Q: The target is an MmcQ-like protein from Alphaproteobacteria, with this sequence: MDRDAVKTICEVLPGAEVSDPFGGGHDVWKVGGKIFAIVGAMDQGVSVKTADVDFAAMMIEAGDAIKAPYLHRSWVLLPWSAPDALIRDRIEISYDIIRGGLTKKARAALPPRG

The starting minibinder is: QTSAEINLDLLKMILKYADNFTVKDLADLIDHVEEEVKEDEEATPEDLRKIKKALRKAKKILKKKRAQ

Modelled complex:
């Protein structure tokens, strides 16, 4: 998996937007103005939100992920060495967590989930 | 690493690059930090003071960008 493959996954998620606010080399993916995935400038992998701190800790203890830099402890960084299916699934889960946390009005302004 | 330390590290990064941000990106990042701080039940008064000071700096930059 790489940055371009993450872009392909994220681009088809309804209302997904990307920007690089940190001066080059970052892809910050947002839905409804809220971050759901980040590919950092060091290009190590993709940071995504998990269900909670305990789930993130479990993934890190199992060796599937590492701590996401600059993000709450419920987030993890999935290295590019992680299985492609895991990375894809976790991006989509993160998107759904963040979309689900939007206000009803904000969510109604987005294209339907499908 | 505590939630307050994570928020301070992120605020340092926001301030480092703040002049380069669009209005939308800076506003979204400030909102992100404010939500995380509201949900942080572990922050000490000293942590909150540091975070509030850094947020004020970021908000001043946002206000200046909106006026341009």
């Amino acid at each position: 998996m790489d940055r371009d493959a993450v872009k392909t996954i994220c681009e088809v998620l309804p209302g997904a937007e990307v920007s690089d606010p940190f001066g080059g080399g970052h892809d910050v993916w947002k839905v409804g103005g809220k971050i759901f995935a980040i590919v950092g400038a060091m290009d190590q992998g993709v940071s995504v939100k998990t269900a909670d701190v305990d789930f993130a800790a479990m993934m890190i203890e199992a060796g599937d992920a590492i701590k996401a830099p600059y993000l709450h402890r419920s987030w993890v960084l999935l290295p590019w060495s992680a299985p492609d299916a895991l990375i894809r699934d976790r991006i989509e889960i993160s998107y759904d967590i963040i979309r689900g946390g939007l206000t009803k009005k904000a969510r109604a302004a987005l294209p339907p989930r499908g | 690493q505590t939630s307050a330390e994570i928020n301070l590290d992120l605020l340092k990064m926001i301030l480092k690059y703040a002049d380069n941000f669009t209005v939308k990106d800076l506003a979204d990042l400030i909102d992100h930090v404010e939500e995380e701080v509201k949900e942080d039940e572990e922050a000490t008064p000293e942590d909150l003071r540091k975070i509030k000071k850094a947020l004020r700096k970021a908000k001043k930059i946002l206000k200046k960008k909106r006026a341009q």

A: All structures and outcomes here come from computational prediction, and none has been confirmed by experiment.

Q: The first round is D25Q, in helix 2 of the binder. D25 hydrogen-bonds to the target's S19, rests against P21 and forms a salt bridge with K30. How does glutamine fare?

A: It comes out behind in the prediction, and the binder can no longer be placed reliably on the target. Glutamine is longer and uncharged, so it probably gives up the attraction to K30.

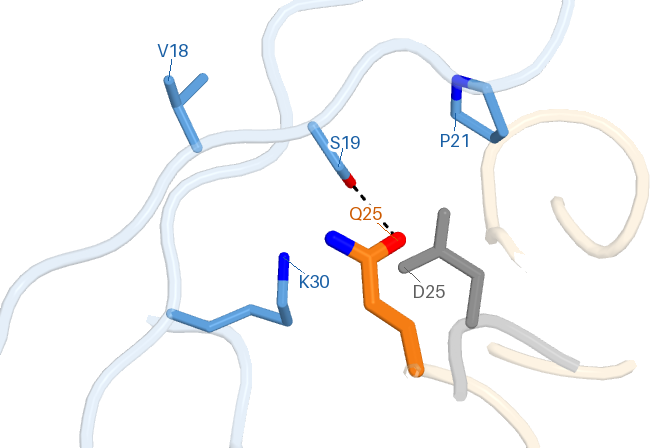
D25Q near target S19, P21 and K30, with the old side chain gray, the new one orange and target residues blue. In every panel, a dashed line is a polar contact in that particular model; the text counts only contacts that most of the models share.

Q: Further along helix 2, L29 lies against target P21 and F22. What does L29K do?

A: The edit is predicted to be harmful, and the binding arrangement becomes uncertain. A charged lysine is likely a poor partner for those two nonpolar rings.

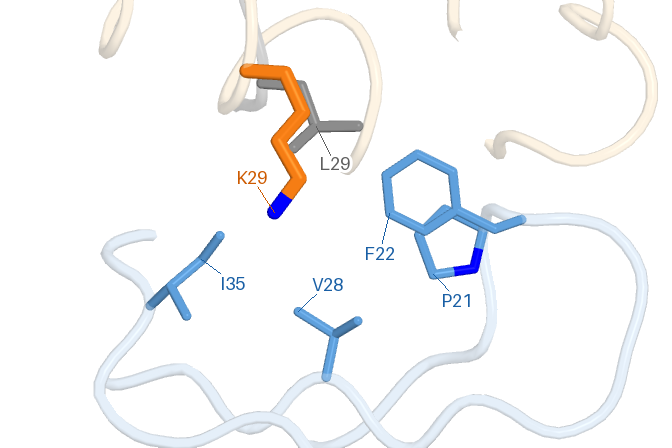
L29K, overlaid on the baseline's pose, with target P21, F22, V28 and I35.

Q: In helix 1, the binder's Y17 also touches target F22. What about Y17V?

A: It underperforms in silico, leaving no trustworthy pose to inspect. Valine may be too short to reach F22, and its branching near the backbone is generally less suited to a helix.

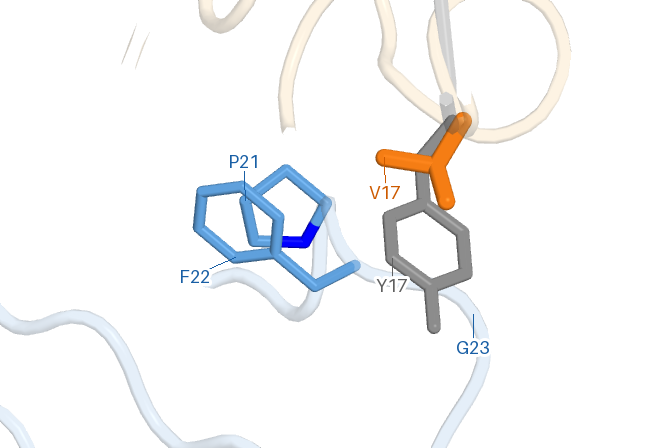
Y17V, overlaid on the baseline's pose, with target P21, F22 and G23.

Q: D25S returns to the aspartate that meets target S19, P21 and K30. What happens with serine?

A: This variant is a poorer predicted binder, again without a dependable placement. Serine and glutamine can both hydrogen-bond, yet neither replaces aspartate, which suggests that the negative charge matters. The starting design is still the baseline.

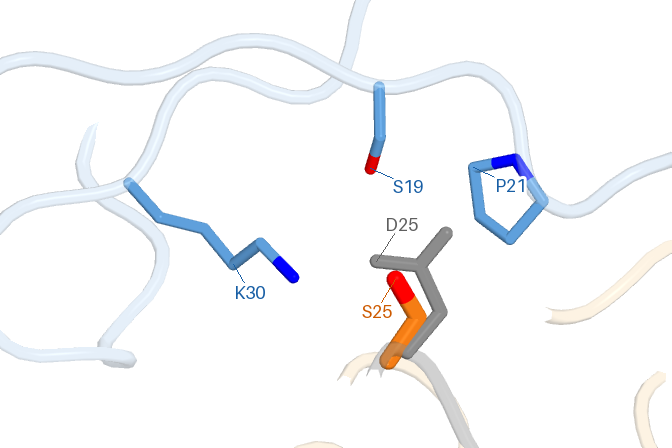
D25S, overlaid on the baseline's pose, with target S19, P21 and K30.

Q: Near the start of helix 1, I6 sits against target Y70 and L71. How does I6N compare?

A: It comes out far ahead in the prediction and becomes the baseline. N6 keeps both contacts and adds a hydrogen bond to the backbone of L71. Elsewhere, the binder's S3 now touches target H72 and hydrogen-bonds to the backbone of R73, while the binder's E36 bonds to the backbone of H72. The asparagine amide plausibly anchors the helix to this target loop in a way that a hydrocarbon side chain cannot.

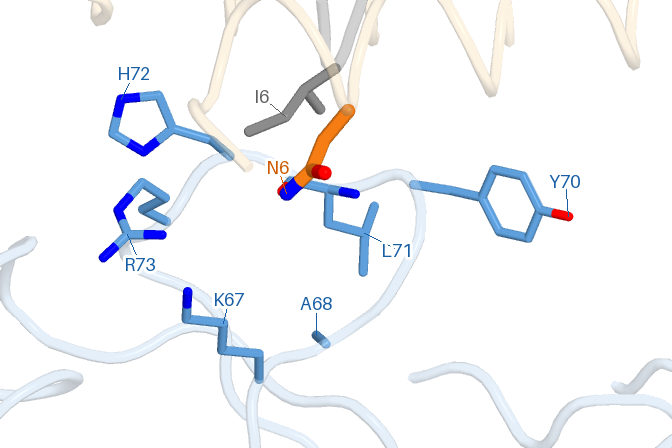
I6N beside the target loop residues Y70, L71, H72 and R73.

Q: E35, in helix 2, pairs with target K34 in the starting design but has no consistent partner in the new baseline. What comes of E35D?

A: The result is a far better predicted binder, so D35 is carried forward with N6. It forms a salt bridge with K34, and the neighbouring E36 gains contact with target L71. Since the charge is unchanged, the likely advantage is a shorter, less flexible side chain that holds its carboxylate near the lysine.

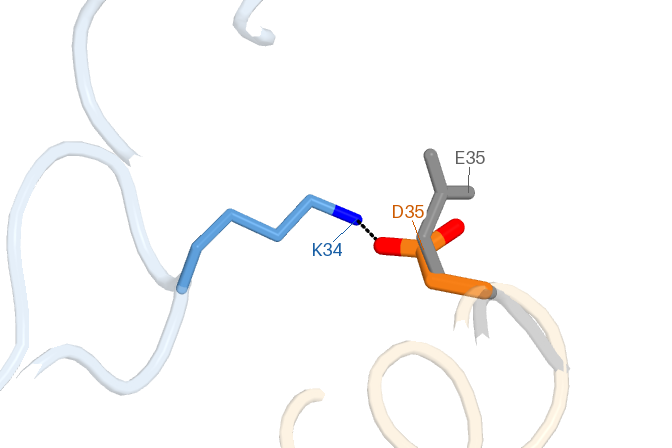
E35D with target K34.

Q: The next round is S3N, in helix 1. The serine touches target H72 and hydrogen-bonds to the backbone of R73. How does asparagine do here?

A: It comes out behind in the prediction, so S3 stays. N3 retains both interactions, adds a hydrogen bond to H72 and leans against R73. Those contacts don't explain the setback.

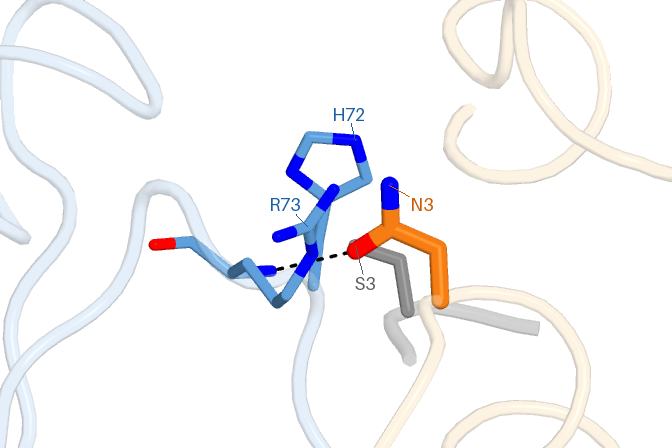
S3N with target H72 and R73.

Q: H32, in helix 2, rests on the target's strand residues I35 and W75. What is the effect of H32W?

A: It is predicted to be very harmful and is dropped. W32 keeps those partners, reaches target K34 and L71, and hydrogen-bonds to the backbone of I35. The binder's D31 and E36 gain interactions too. However, packing is lost between binder D28 and target K30, binder L29 and target F22, and binder E36 and target L71. The large ring may win its own contacts by shifting the rest of helix 2 out of place.

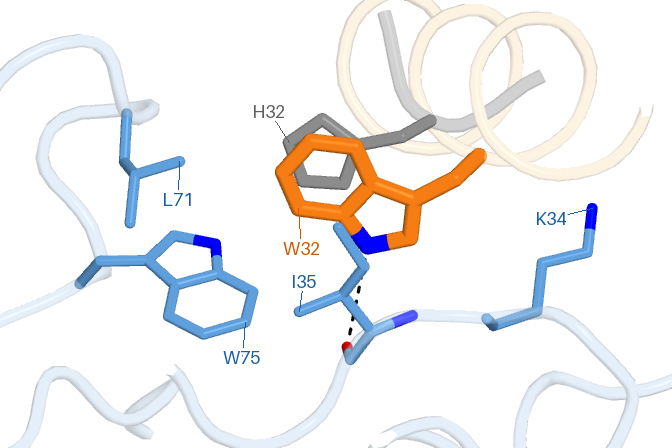
H32W among target K34, I35, L71 and W75.

Q: N7, in helix 1, only grazes target Y70 and H72. Where does N7D land?

A: About level with the baseline in the prediction, and it is not kept. D7 makes no lasting contact with the target, so this position seems too peripheral for the added charge to matter.

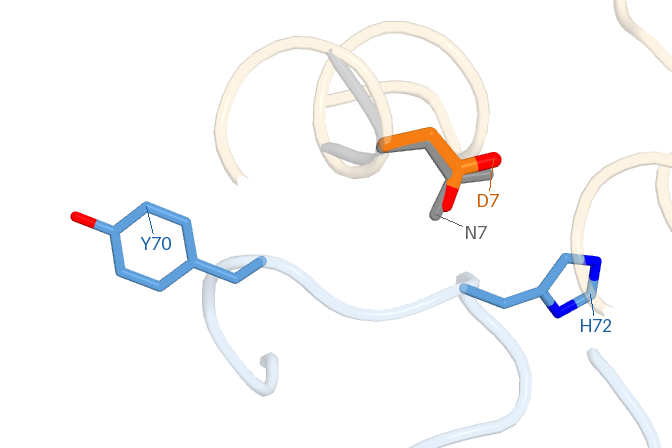
N7D near target Y70 and H72.

Q: On the same helix, D9 lies against target Y70. What about D9I?

A: That variant underperforms in silico, and D9 remains. I9 still touches Y70, and the only loss elsewhere is a close approach between two positive charges, binder K24 and target K30, which should be no sacrifice. The contacts give no clear reason, though a bulky, branched hydrophobe may sit awkwardly here.

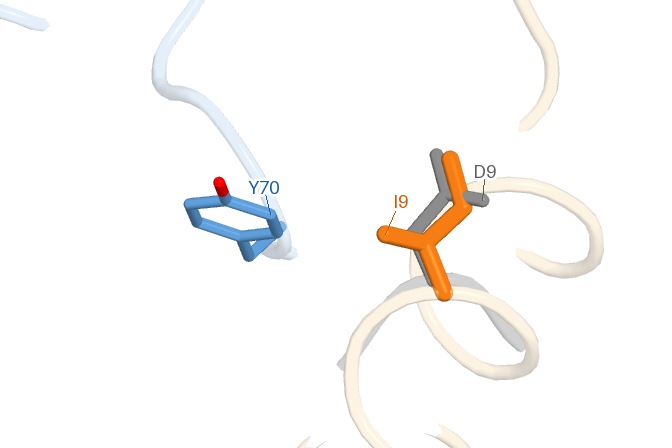
D9I with target Y70.

Q: N6I restores the starting residue, now with D35 present. N6 touches target Y70 and L71 and hydrogen-bonds to the L71 backbone. What does the reversal do?

A: It comes out far behind in the prediction, so N6 is retained. I6 touches Y70, L71 and H72, but its side chain cannot make the hydrogen bond. Binder S3 loses its hold on target H72 and R73, and binder L10 loses Y70. Both directions of this swap point to the polar anchor as what seats this end of helix 1.

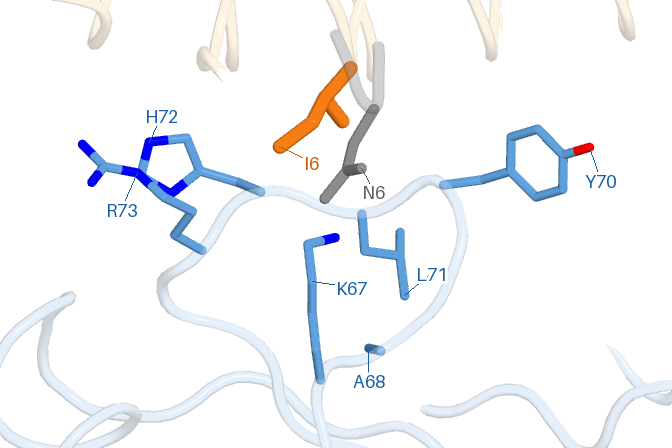
N6I beside target Y70, L71, H72 and R73.

Q: F21, in the loop between the binder's first two helices, contacts target P21 and F22. How does F21M turn out?

A: It outperforms the baseline in silico and is carried forward. M21 keeps both contacts, and the binder's Y17 now also reaches target G23. Methionine is still nonpolar but more flexible than phenylalanine, which may let this region settle more closely around the target loop.

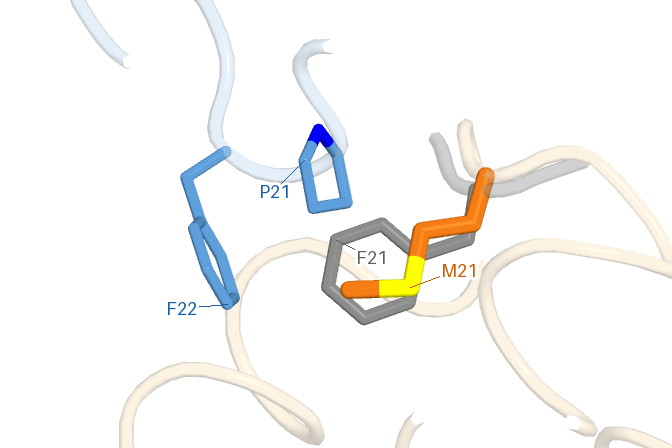
The binder's F21M with target P21 and F22.

Q: D9A revisits the helix 1 aspartate beside target Y70. What happens with alanine?

A: The edit is predicted to be harmless, with no real gain, so the baseline is unchanged. A9 still touches Y70. The negative charge therefore looks dispensable, and the trouble with isoleucine more likely lies in its size or shape.

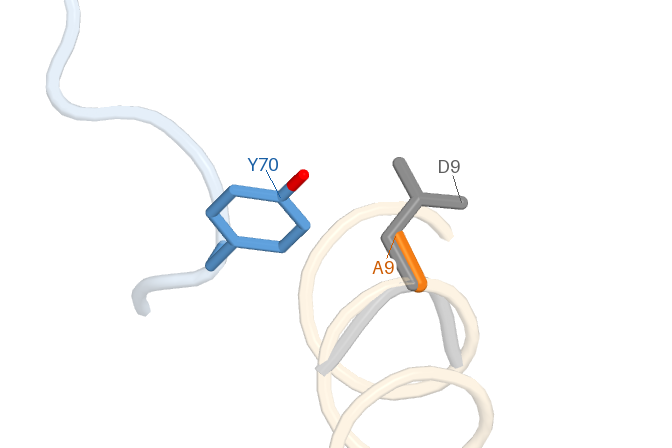
D9A with target Y70.

Q: K24, in helix 2, sits close to the target's K30, another positive charge. How does K24R fare?

A: It roughly ties with the baseline in the prediction and is not adopted. R24 makes a salt bridge with target E17 but remains near K30. The lingering repulsion, or competition from water, may limit what the new pairing is worth.

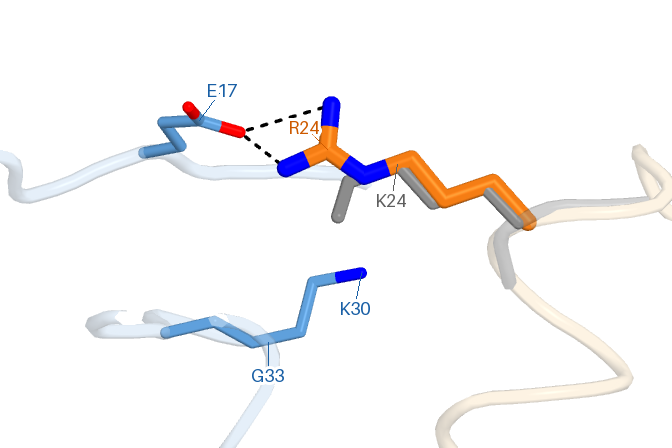
K24R with target E17, K30 and G33.

Q: E42, in the binder loop after helix 2, just brushes target R73. What does E42Q change?

A: Very little: it performs about the same in silico, and E42 stays. Q42 has no regular partner on the target, which suggests that the charge at this edge contributes little.

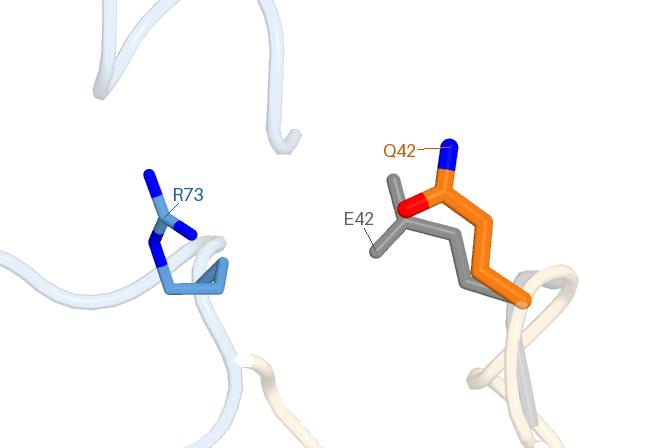
E42Q near target R73.

Q: The binder's Y17 now lies against target F22 and G23. What about Y17M?

A: It is predicted to be harmless, but does not displace the baseline. M17 keeps the contact with F22 and gives up G23. Set beside the valine result, this suggests that the position needs enough reach to cover F22, and that an aromatic ring is optional.

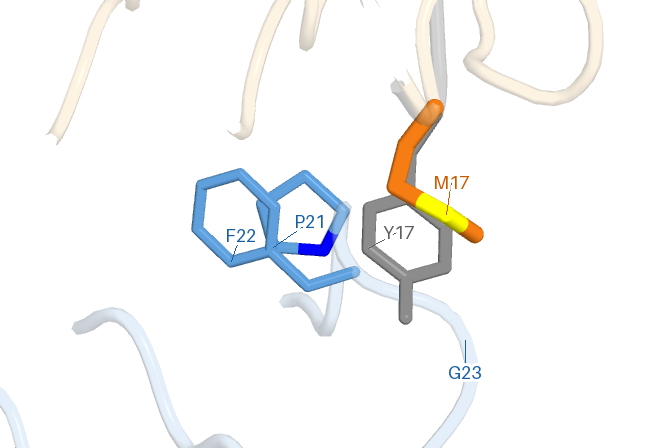
Y17M with target P21, F22 and G23.

Q: Which design ranks highest overall?

A: The one carrying I6N, F21M and E35D. It is a far better predicted binder than the starting design, and its interface is modelled with confidence. Its sequence is: QTSAENNLDLLKMILKYADNMTVKDLADLIDHVEDEVKEDEEATPEDLRKIKKALRKAKKILKKKRAQ

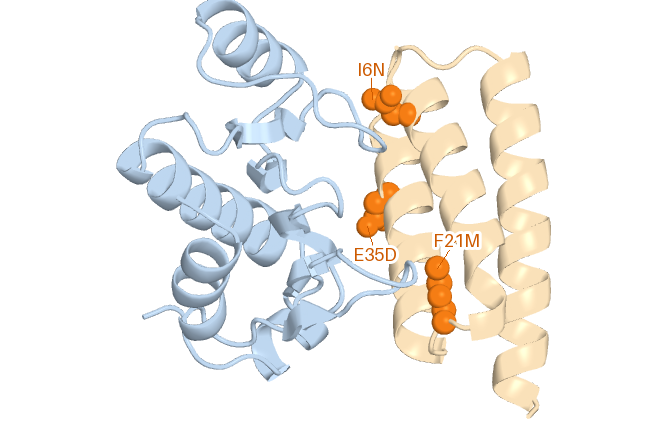
The whole final complex, with the target pale blue, the binder pale orange and the side chains that differ from the start as orange spheres.

Q: What does this target want from a binder?

A: Along the target loop from Y70 to R73, the predictions favor polar side chains that hydrogen-bond to the backbone: above all asparagine at binder position 6, accompanied by S3 and E36. Around target P21 and F22, they favor nonpolar surface with enough reach: methionine at binder position 21, leucine at 29, and tyrosine or methionine at 17. The binder's L10 and M13 also cover target Y70, though no edit tests them.

Opposite the target's lysines, the predictions favor acidic side chains, particularly aspartate at 25 for K30 and at 35 for K34. The binder's D28 and E39, also untested, pair with target K30 and K49.

The choices to avoid in the binder are isoleucine at 6 or 9, asparagine at 3, valine at 17, a neutral replacement at 25, lysine at 29 and tryptophan in place of H32. Positions 7, 24 and 42 tolerate conservative swaps, and 9 accepts alanine. Extra contacts at one residue do not ensure better predicted binding, so each edit needs to be judged across the whole interface.